Side-chain changes in a minibinder against thioredoxin

The target was thioredoxin from Bacillota.

Target sequence: MAAIKITKHNFDQEVLNSKEPVLLDFWASWCGPCRMVAPTVEEIADEMEGTAKVGKINIDEESELASKFRIMSIPTLMVVKDGKVSATSVGVKPKKEILRMLEI

Starting binder sequence: DLDEFENFLQDAVSFFENAPPSSLRPMLRFSSRSVRLYAGTAHKYRRSPRKLRRFRRRLRQSRRLLRRMRRRLQ

Here is the predicted structure of the unmutated complex.
Amino acid sequence: MAAIKITKHNFDQEVLNSKEPVLLDFWASWCGPCRMVAPTVEEIADEMEGTAKVGKINIDEESELASKFRIMSIPTLMVVKDGKVSATSVGVKPKKEILRMLEI
Amino acid sequence: DLDEFENFLQDAVSFFENAPPSSLRPMLRFSSRSVRLYAGTAHKYRRSPRKLRRFRRRLRQSRRLLRRMRRRLQ
Repeated sequence: MAAIKITKHNFDQEVLNSKEPVLLDFWASWCGPCRMVAPTVEEIADEMEGTAKVGKINIDEESELASKFRIMSIPTLMVVKDGKVSATSVGVKPKKEILRMLEI
Repeated sequence: DLDEFENFLQDAVSFFENAPPSSLRPMLRFSSRSVRLYAGTAHKYRRSPRKLRRFRRRLRQSRRLLRRMRRRLQ
């Protein structure tokens, strides 16, 4: 339904063990471009219910997760399929490009 | 990725001047880590003098940004 808040406590369950592709949005409150992409990420979360999962990772709260994925810039959008990173995109992107990242 | 880091620098410069004080320490922490990771990728450009010069220029720019952020916190 809505995008899921991803933390170190639910990452394995919600992302690694997900049977659906997972779109991750790495963001922070101080990041203006992150706020620009947020509405698009929420639209995708609503539209892809049952087909793909959408999660948001606040890099200020989840520094270990950001380090694990070597996040150097935000926003970063990342797709995880079958526990593996299948696509990564940095910066603000149009909805159509983000949806394309989710397709096999 | 050189393009990825260039985009981050542009955004960081734009946001830095208007950032609320509470954002500066998290922003500095993230930016410092990003610069360390970026600095560690120099080997990717060793066979392209043009890309290596661009890499070094961006690294200098990012370090100047970190110094400005540190000054505002001090």

All structures and binding outcomes described here were predicted by computation, and none was measured in an assay.

Step 1. Ser23→Asp was predicted to be roughly neutral for affinity. In the binder's second helix, serine had only grazed target Trp30, whereas aspartate rested against it. The closer contact brought no clear benefit, and the starting binder remained the best design so far.

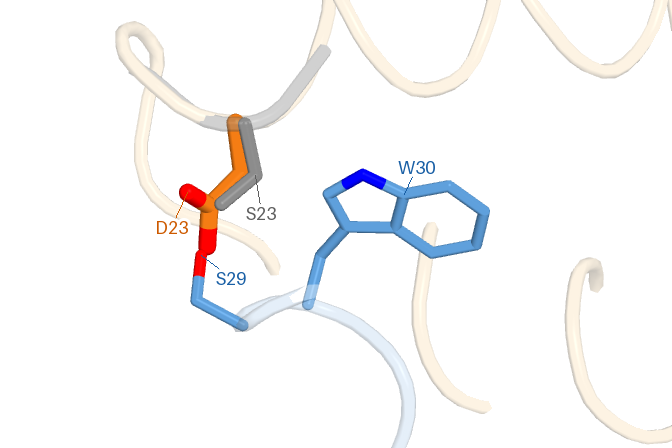
Ser23→Asp is shown with the old side chain in gray, the new one in orange, and target Ser29 and Trp30 in blue. Each close-up shows one of several predicted models, with close polar atoms joined by dashes; the text counts only contacts that most of the models share.

Step 2. The Ser31→Thr variant gained a great deal of predicted affinity. Neither side chain at this second-helix position made steady contact with the target. Elsewhere, binder Phe15 gained packing against target Cys31 and Pro33, and binder Tyr38 against target Met72, while binder Leu37 left target Arg70. Threonine's extra methyl group may have acted indirectly, adjusting how the helices sat. The change was kept.

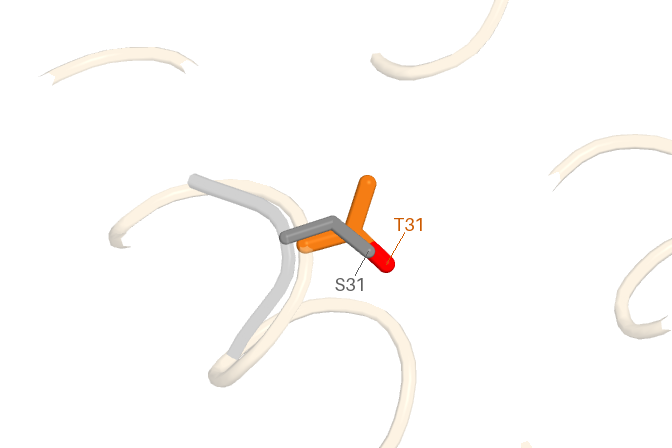
Ser31→Thr is shown with no target residue near enough to draw.

Step 3. What Phe15→Leu did was reduce predicted binding. From the binder's first helix, phenylalanine had spanned target Trp30, Cys31 and Pro33, but leucine reached only Trp30. The smaller side chain probably gave up useful packing without offering anything in exchange. The change was dropped.

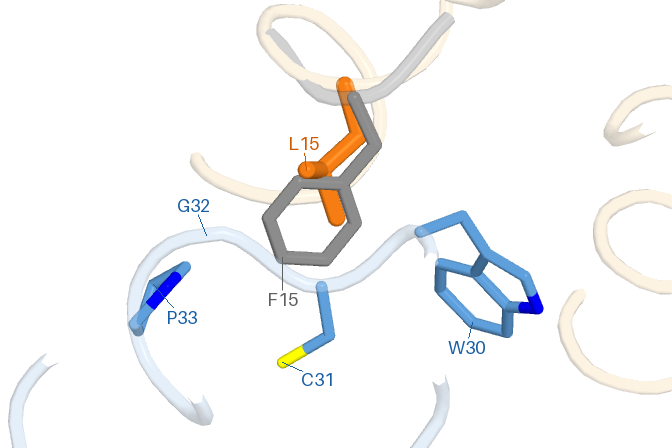
Phe15→Leu is shown beside target Trp30, Cys31, Gly32 and Pro33.

Step 4. With Arg58→Ile, the binder was predicted to hold the target more tightly. This position in the third helix had no lasting target contact before or after, so the contacts did not explain the gain. The change joined Ser31→Thr in the best design so far.

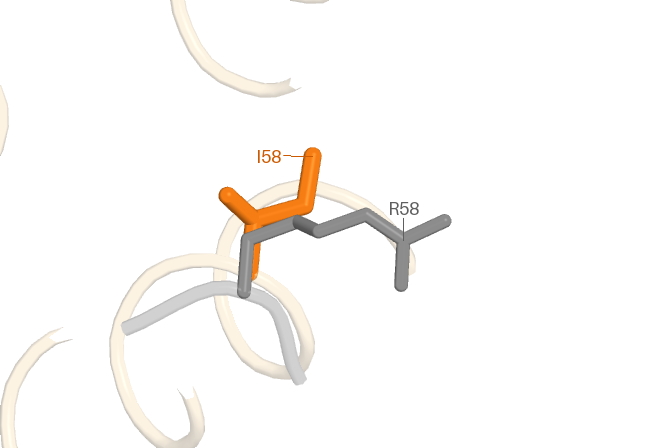
Arg58→Ile is shown with no target residue within drawing range.

Step 5. Ser14→Thr left computed binding about level with the best design so far. Neither residue at this first-helix position engaged the target steadily, so the added methyl group presumably had little to contribute. Serine stayed.

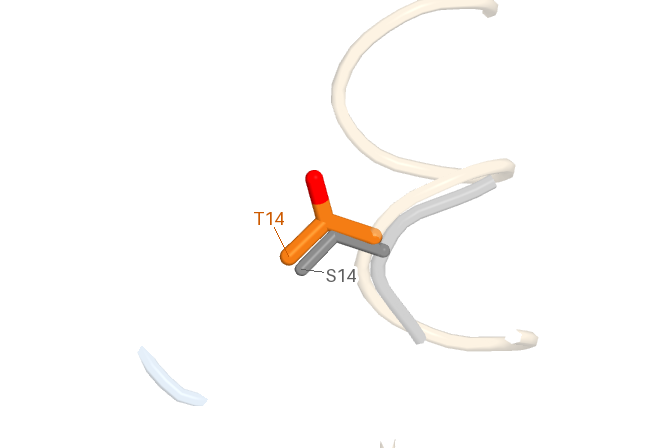
Ser14→Thr is shown with no target residue close enough to include.

Step 6. Phe30→Asn was predicted to be strongly affinity-reducing. From the binder's second helix, the phenylalanine ring had nestled against target Trp30, Ile59, Ile71, Met72, Ser73 and Ile74. With asparagine, the binder could not be placed reliably on the target. A small polar amide was probably a poor substitute for a ring covering this largely hydrophobic patch, and the change was discarded.

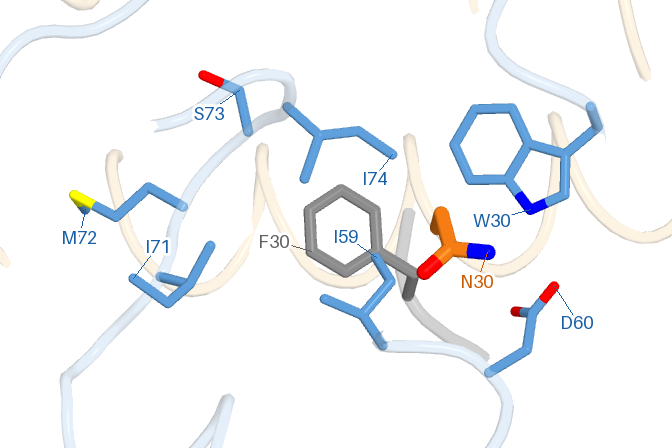
Phe30→Asn is shown among target Trp30, Ile59, Asp60 and Ile71 through Ile74.

Step 7. The Phe8→Glu variant lost much of its predicted affinity. In the first helix, glutamate still lay against target Ser73, as phenylalanine had, and even added a hydrogen bond to it. Drawing a charged group out of water is costly, and the new bond may not have repaid that cost or the loss of the ring. Phenylalanine stayed.

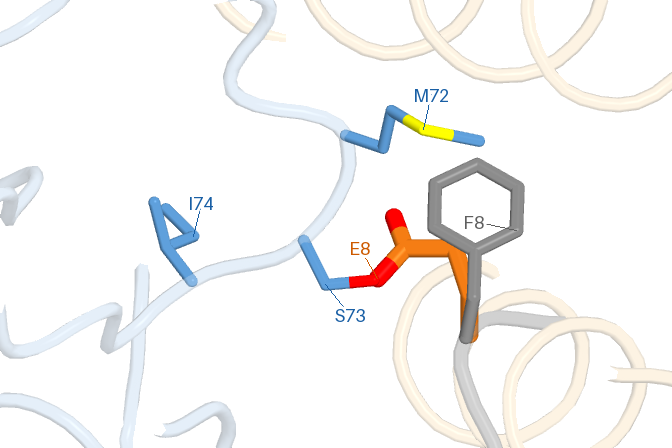
Phe8→Glu is shown beside target Met72, Ser73 and Ile74.

Step 8. The effect of Arg33→Pro was to cut modelled binding sharply. Arginine, in the binder's second helix, had formed a hydrogen bond with the backbone of target Ile71. Proline made no consistent target contact, and binder Phe8 came away from target Ser73. Proline also lacks the backbone amide hydrogen that a helix relies on, so it may have distorted the helix as well as removing the bond. It was not kept.

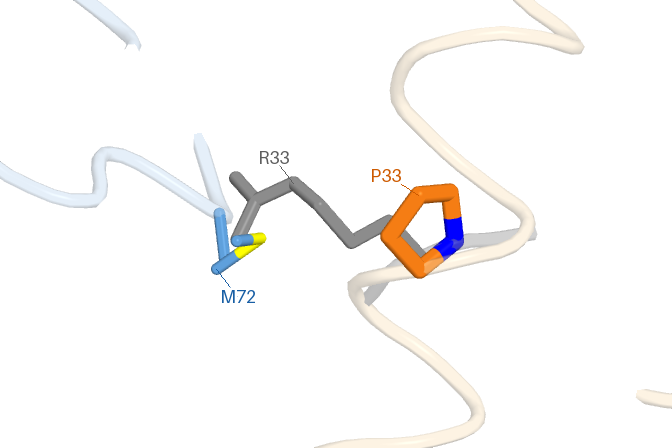
Arg33→Pro is shown near target Met72, with the old binder laid onto the new pose.

Step 9. With Met27→Trp, the binder was expected to hold the target far less tightly. Methionine in the second helix had leaned on target Trp30, and the variant yielded no trustworthy bound arrangement. A flexible chain can mould itself to an aromatic ring, whereas the bulky, rigid indole may not have fitted. Methionine was retained.

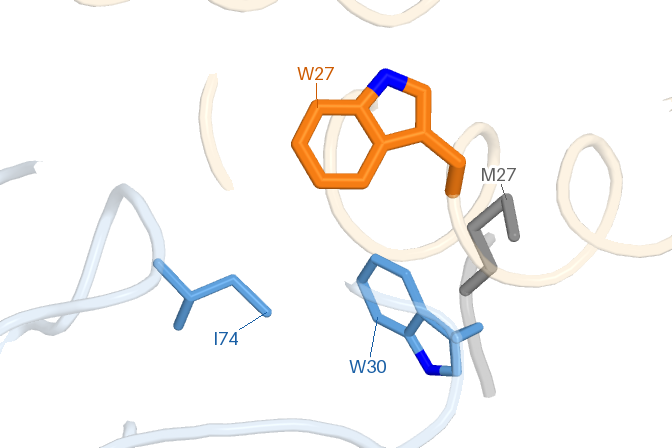
Met27→Trp is shown beside target Trp30 and Ile74.

Step 10. Tyr38→Phe brought predicted binding down relative to the best design so far. This second-helix ring still packed against target Met72, but without its hydroxyl it lost the hydrogen bond to target Ser73. That loss plausibly outweighed a new contact between binder Asp11 and target Pro33. Tyrosine stayed.

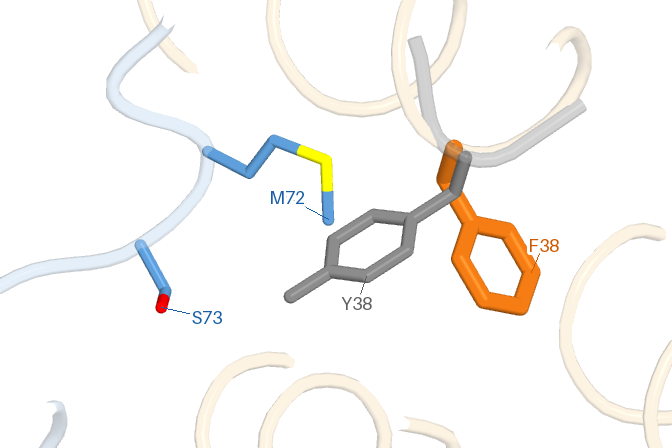
Tyr38→Phe is shown beside target Met72 and Ser73.

Step 11. Phe15→Leu, now tried in the binder carrying Ile58, was predicted to reduce affinity greatly. This time leucine touched target Trp30 and Cys31, but again missed Pro33. Binder Pro26 shifted from target Asp60 to target Trp30, and binder Phe8 lost target Ser73. Reduced packing was again a likely cause, though the contacts did not clearly explain the larger penalty. The change was dropped again.

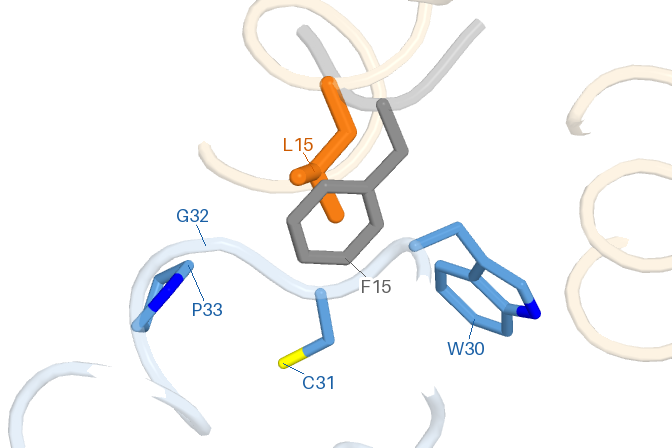
Phe15→Leu is shown with target Trp30 through Pro33.

Step 12. The Glu4→Trp variant suffered a large loss of predicted affinity. Glutamate, early in the first helix, had only brushed target Ser73 and Val90, and tryptophan found no stable contact. The loss of such faint contacts did not account for so large an effect. The change was discarded.

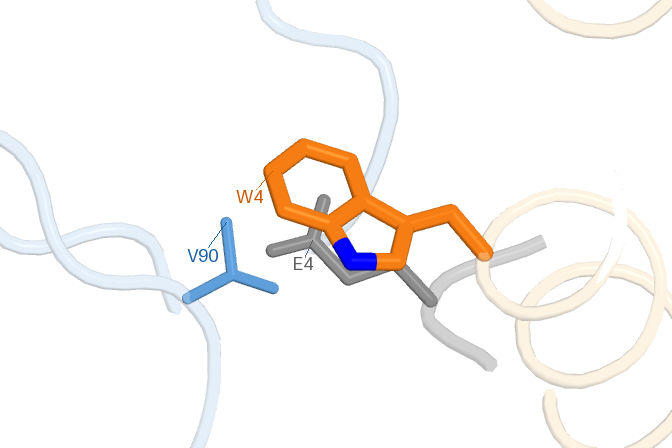
Glu4→Trp is shown near target Val90.

Step 13. What Phe30→Thr did was weaken computed binding severely. Threonine kept contact with target Trp30 and Ile59 but lost the whole stretch from Ile71 to Ile74, and binder Phe8 parted from target Ser73. Together with the asparagine result, this suggested that the position needed a large nonpolar side chain to bridge the patch. Phenylalanine was retained.

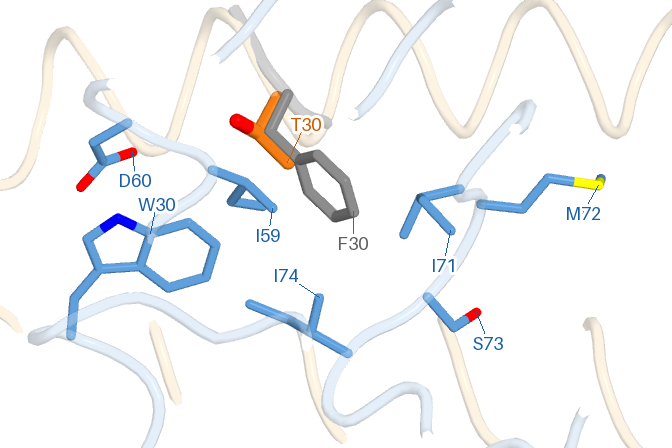
Phe30→Thr is shown among target Trp30, Ile59, Asp60 and Ile71 through Ile74.

Step 14. With Glu4→Ser, the binder was predicted to hold the target much as before. Serine did not keep glutamate's glancing contacts with target Ser73 and Val90. Binder Phe8 also lost its packing on target Ser73, which suggested that this loss alone was not behind the large setbacks in earlier steps. The best design so far was unchanged.

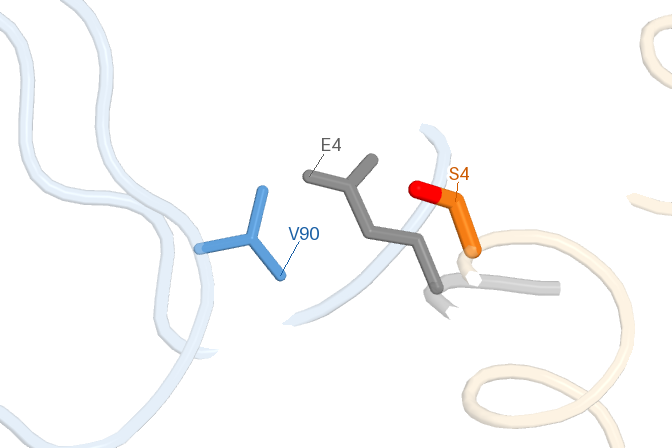
Glu4→Ser is shown near target Val90.

Step 15. Ser34→Ile put modelled binding far below that of the best design so far. Serine in the second helix had both packed against target Met72 and hydrogen-bonded to its backbone, while isoleucine kept only the packing. Binder Phe30 also lost target Ile71 and Ser73, and binder Phe8 lost target Ser73. The branched side chain could not make the bond and may have pushed the surfaces apart. Serine stayed.

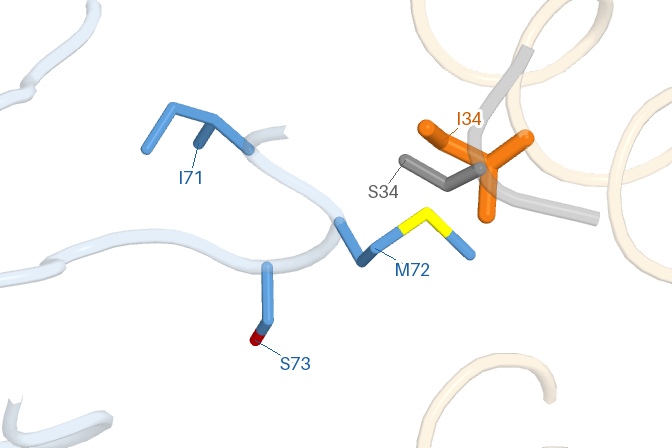
Ser34→Ile is shown beside target Ile71, Met72 and Ser73.

Step 16. Glu4→Arg was predicted to be about neutral for affinity. Arginine formed no persistent contact where glutamate had skimmed target Ser73 and Val90. Since negative, uncharged and positive residues had now fared alike, charge seemed unimportant here, and the tryptophan penalty remained unexplained. Glutamate was retained.

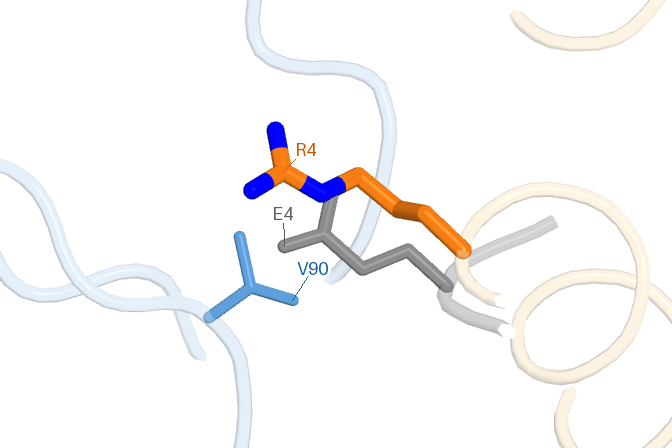
Glu4→Arg is shown near target Val90.

Step 17. The Tyr38→Ser variant lost a great deal of predicted affinity. Serine scarcely reached target Met72 and made no hydrogen bond to target Ser73. Phenylalanine had preserved the packing at a smaller cost, so the ring itself appeared to matter, and a hydroxyl on a short side chain could not replace it. The change was dropped.

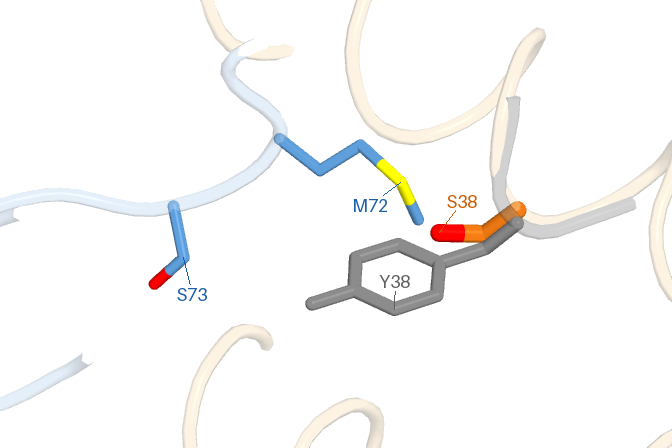
Tyr38→Ser is shown beside target Met72 and Ser73.

Step 18. The effect of Phe15→Asp was to boost predicted binding. Aspartate gave up the ring's contacts with target Trp30 and Pro33, stayed against target Cys31, and formed a hydrogen bond with the backbone of target Gly32. Binder Asp11 settled against target Pro33, while binder Tyr38 lost its hydrogen bond to target Ser73. A carboxylate is a good partner for an exposed backbone amide, which may explain why aspartate made up for the lost ring when leucine could not. The change was kept.

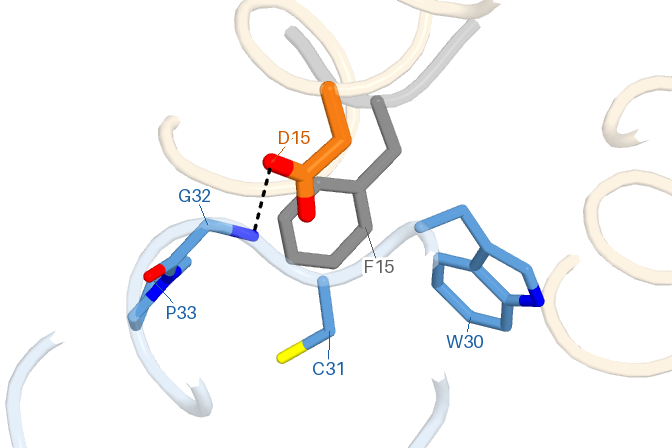
Phe15→Asp is shown beside target Trp30, Cys31, Gly32 and Pro33.

The best design overall carried Ser31→Thr + Arg58→Ile + Phe15→Asp. It was predicted to bind far better than the starting binder, and its interface was modelled with confidence.

Final binder sequence: DLDEFENFLQDAVSDFENAPPSSLRPMLRFTSRSVRLYAGTAHKYRRSPRKLRRFRRILRQSRRLLRRMRRRLQ

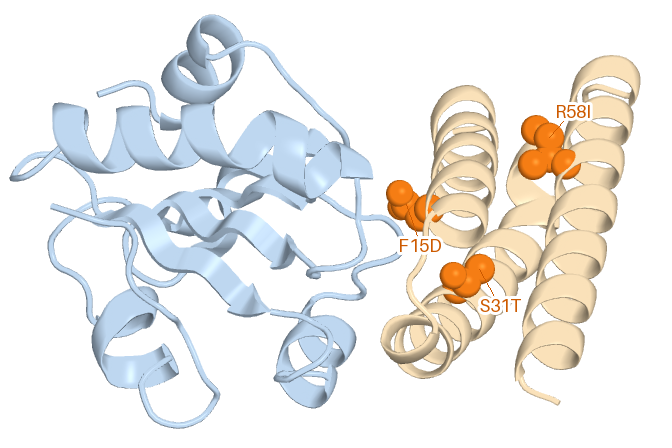
The whole final complex is shown with the target in pale blue, the binder in pale orange, and the side chains that differ from the start as orange spheres.

Against this target, the predictions favored a second helix that combined hydrophobic packing with hydrogen bonds to the target's backbone. Binder Phe30 supplied a large ring bridging target Trp30, Ile59 and Ile71 through Ile74. Flexible binder Met27 lay against target Trp30, and aromatic binder Tyr38 against target Met72. Tyrosine was preferred to phenylalanine there, although its hydrogen bond was absent from the final model. Binder Arg33 and the small Ser34 bonded to the backbone of target Ile71 and Met72, respectively.

In the binder's first helix, the predictions favored phenylalanine over glutamate at position 8, and an aspartate at position 15 able to reach the backbone of target Gly32. Binder Thr31 and Ile58 helped without steady target contact, while positions 14 and 23 tolerated the modest changes tried. The predictions argued against small polar replacements for the binder's rings at 30 and 38, extra bulk at 27 and 34, proline at 33, leucine at 15, and tryptophan at the otherwise tolerant position 4.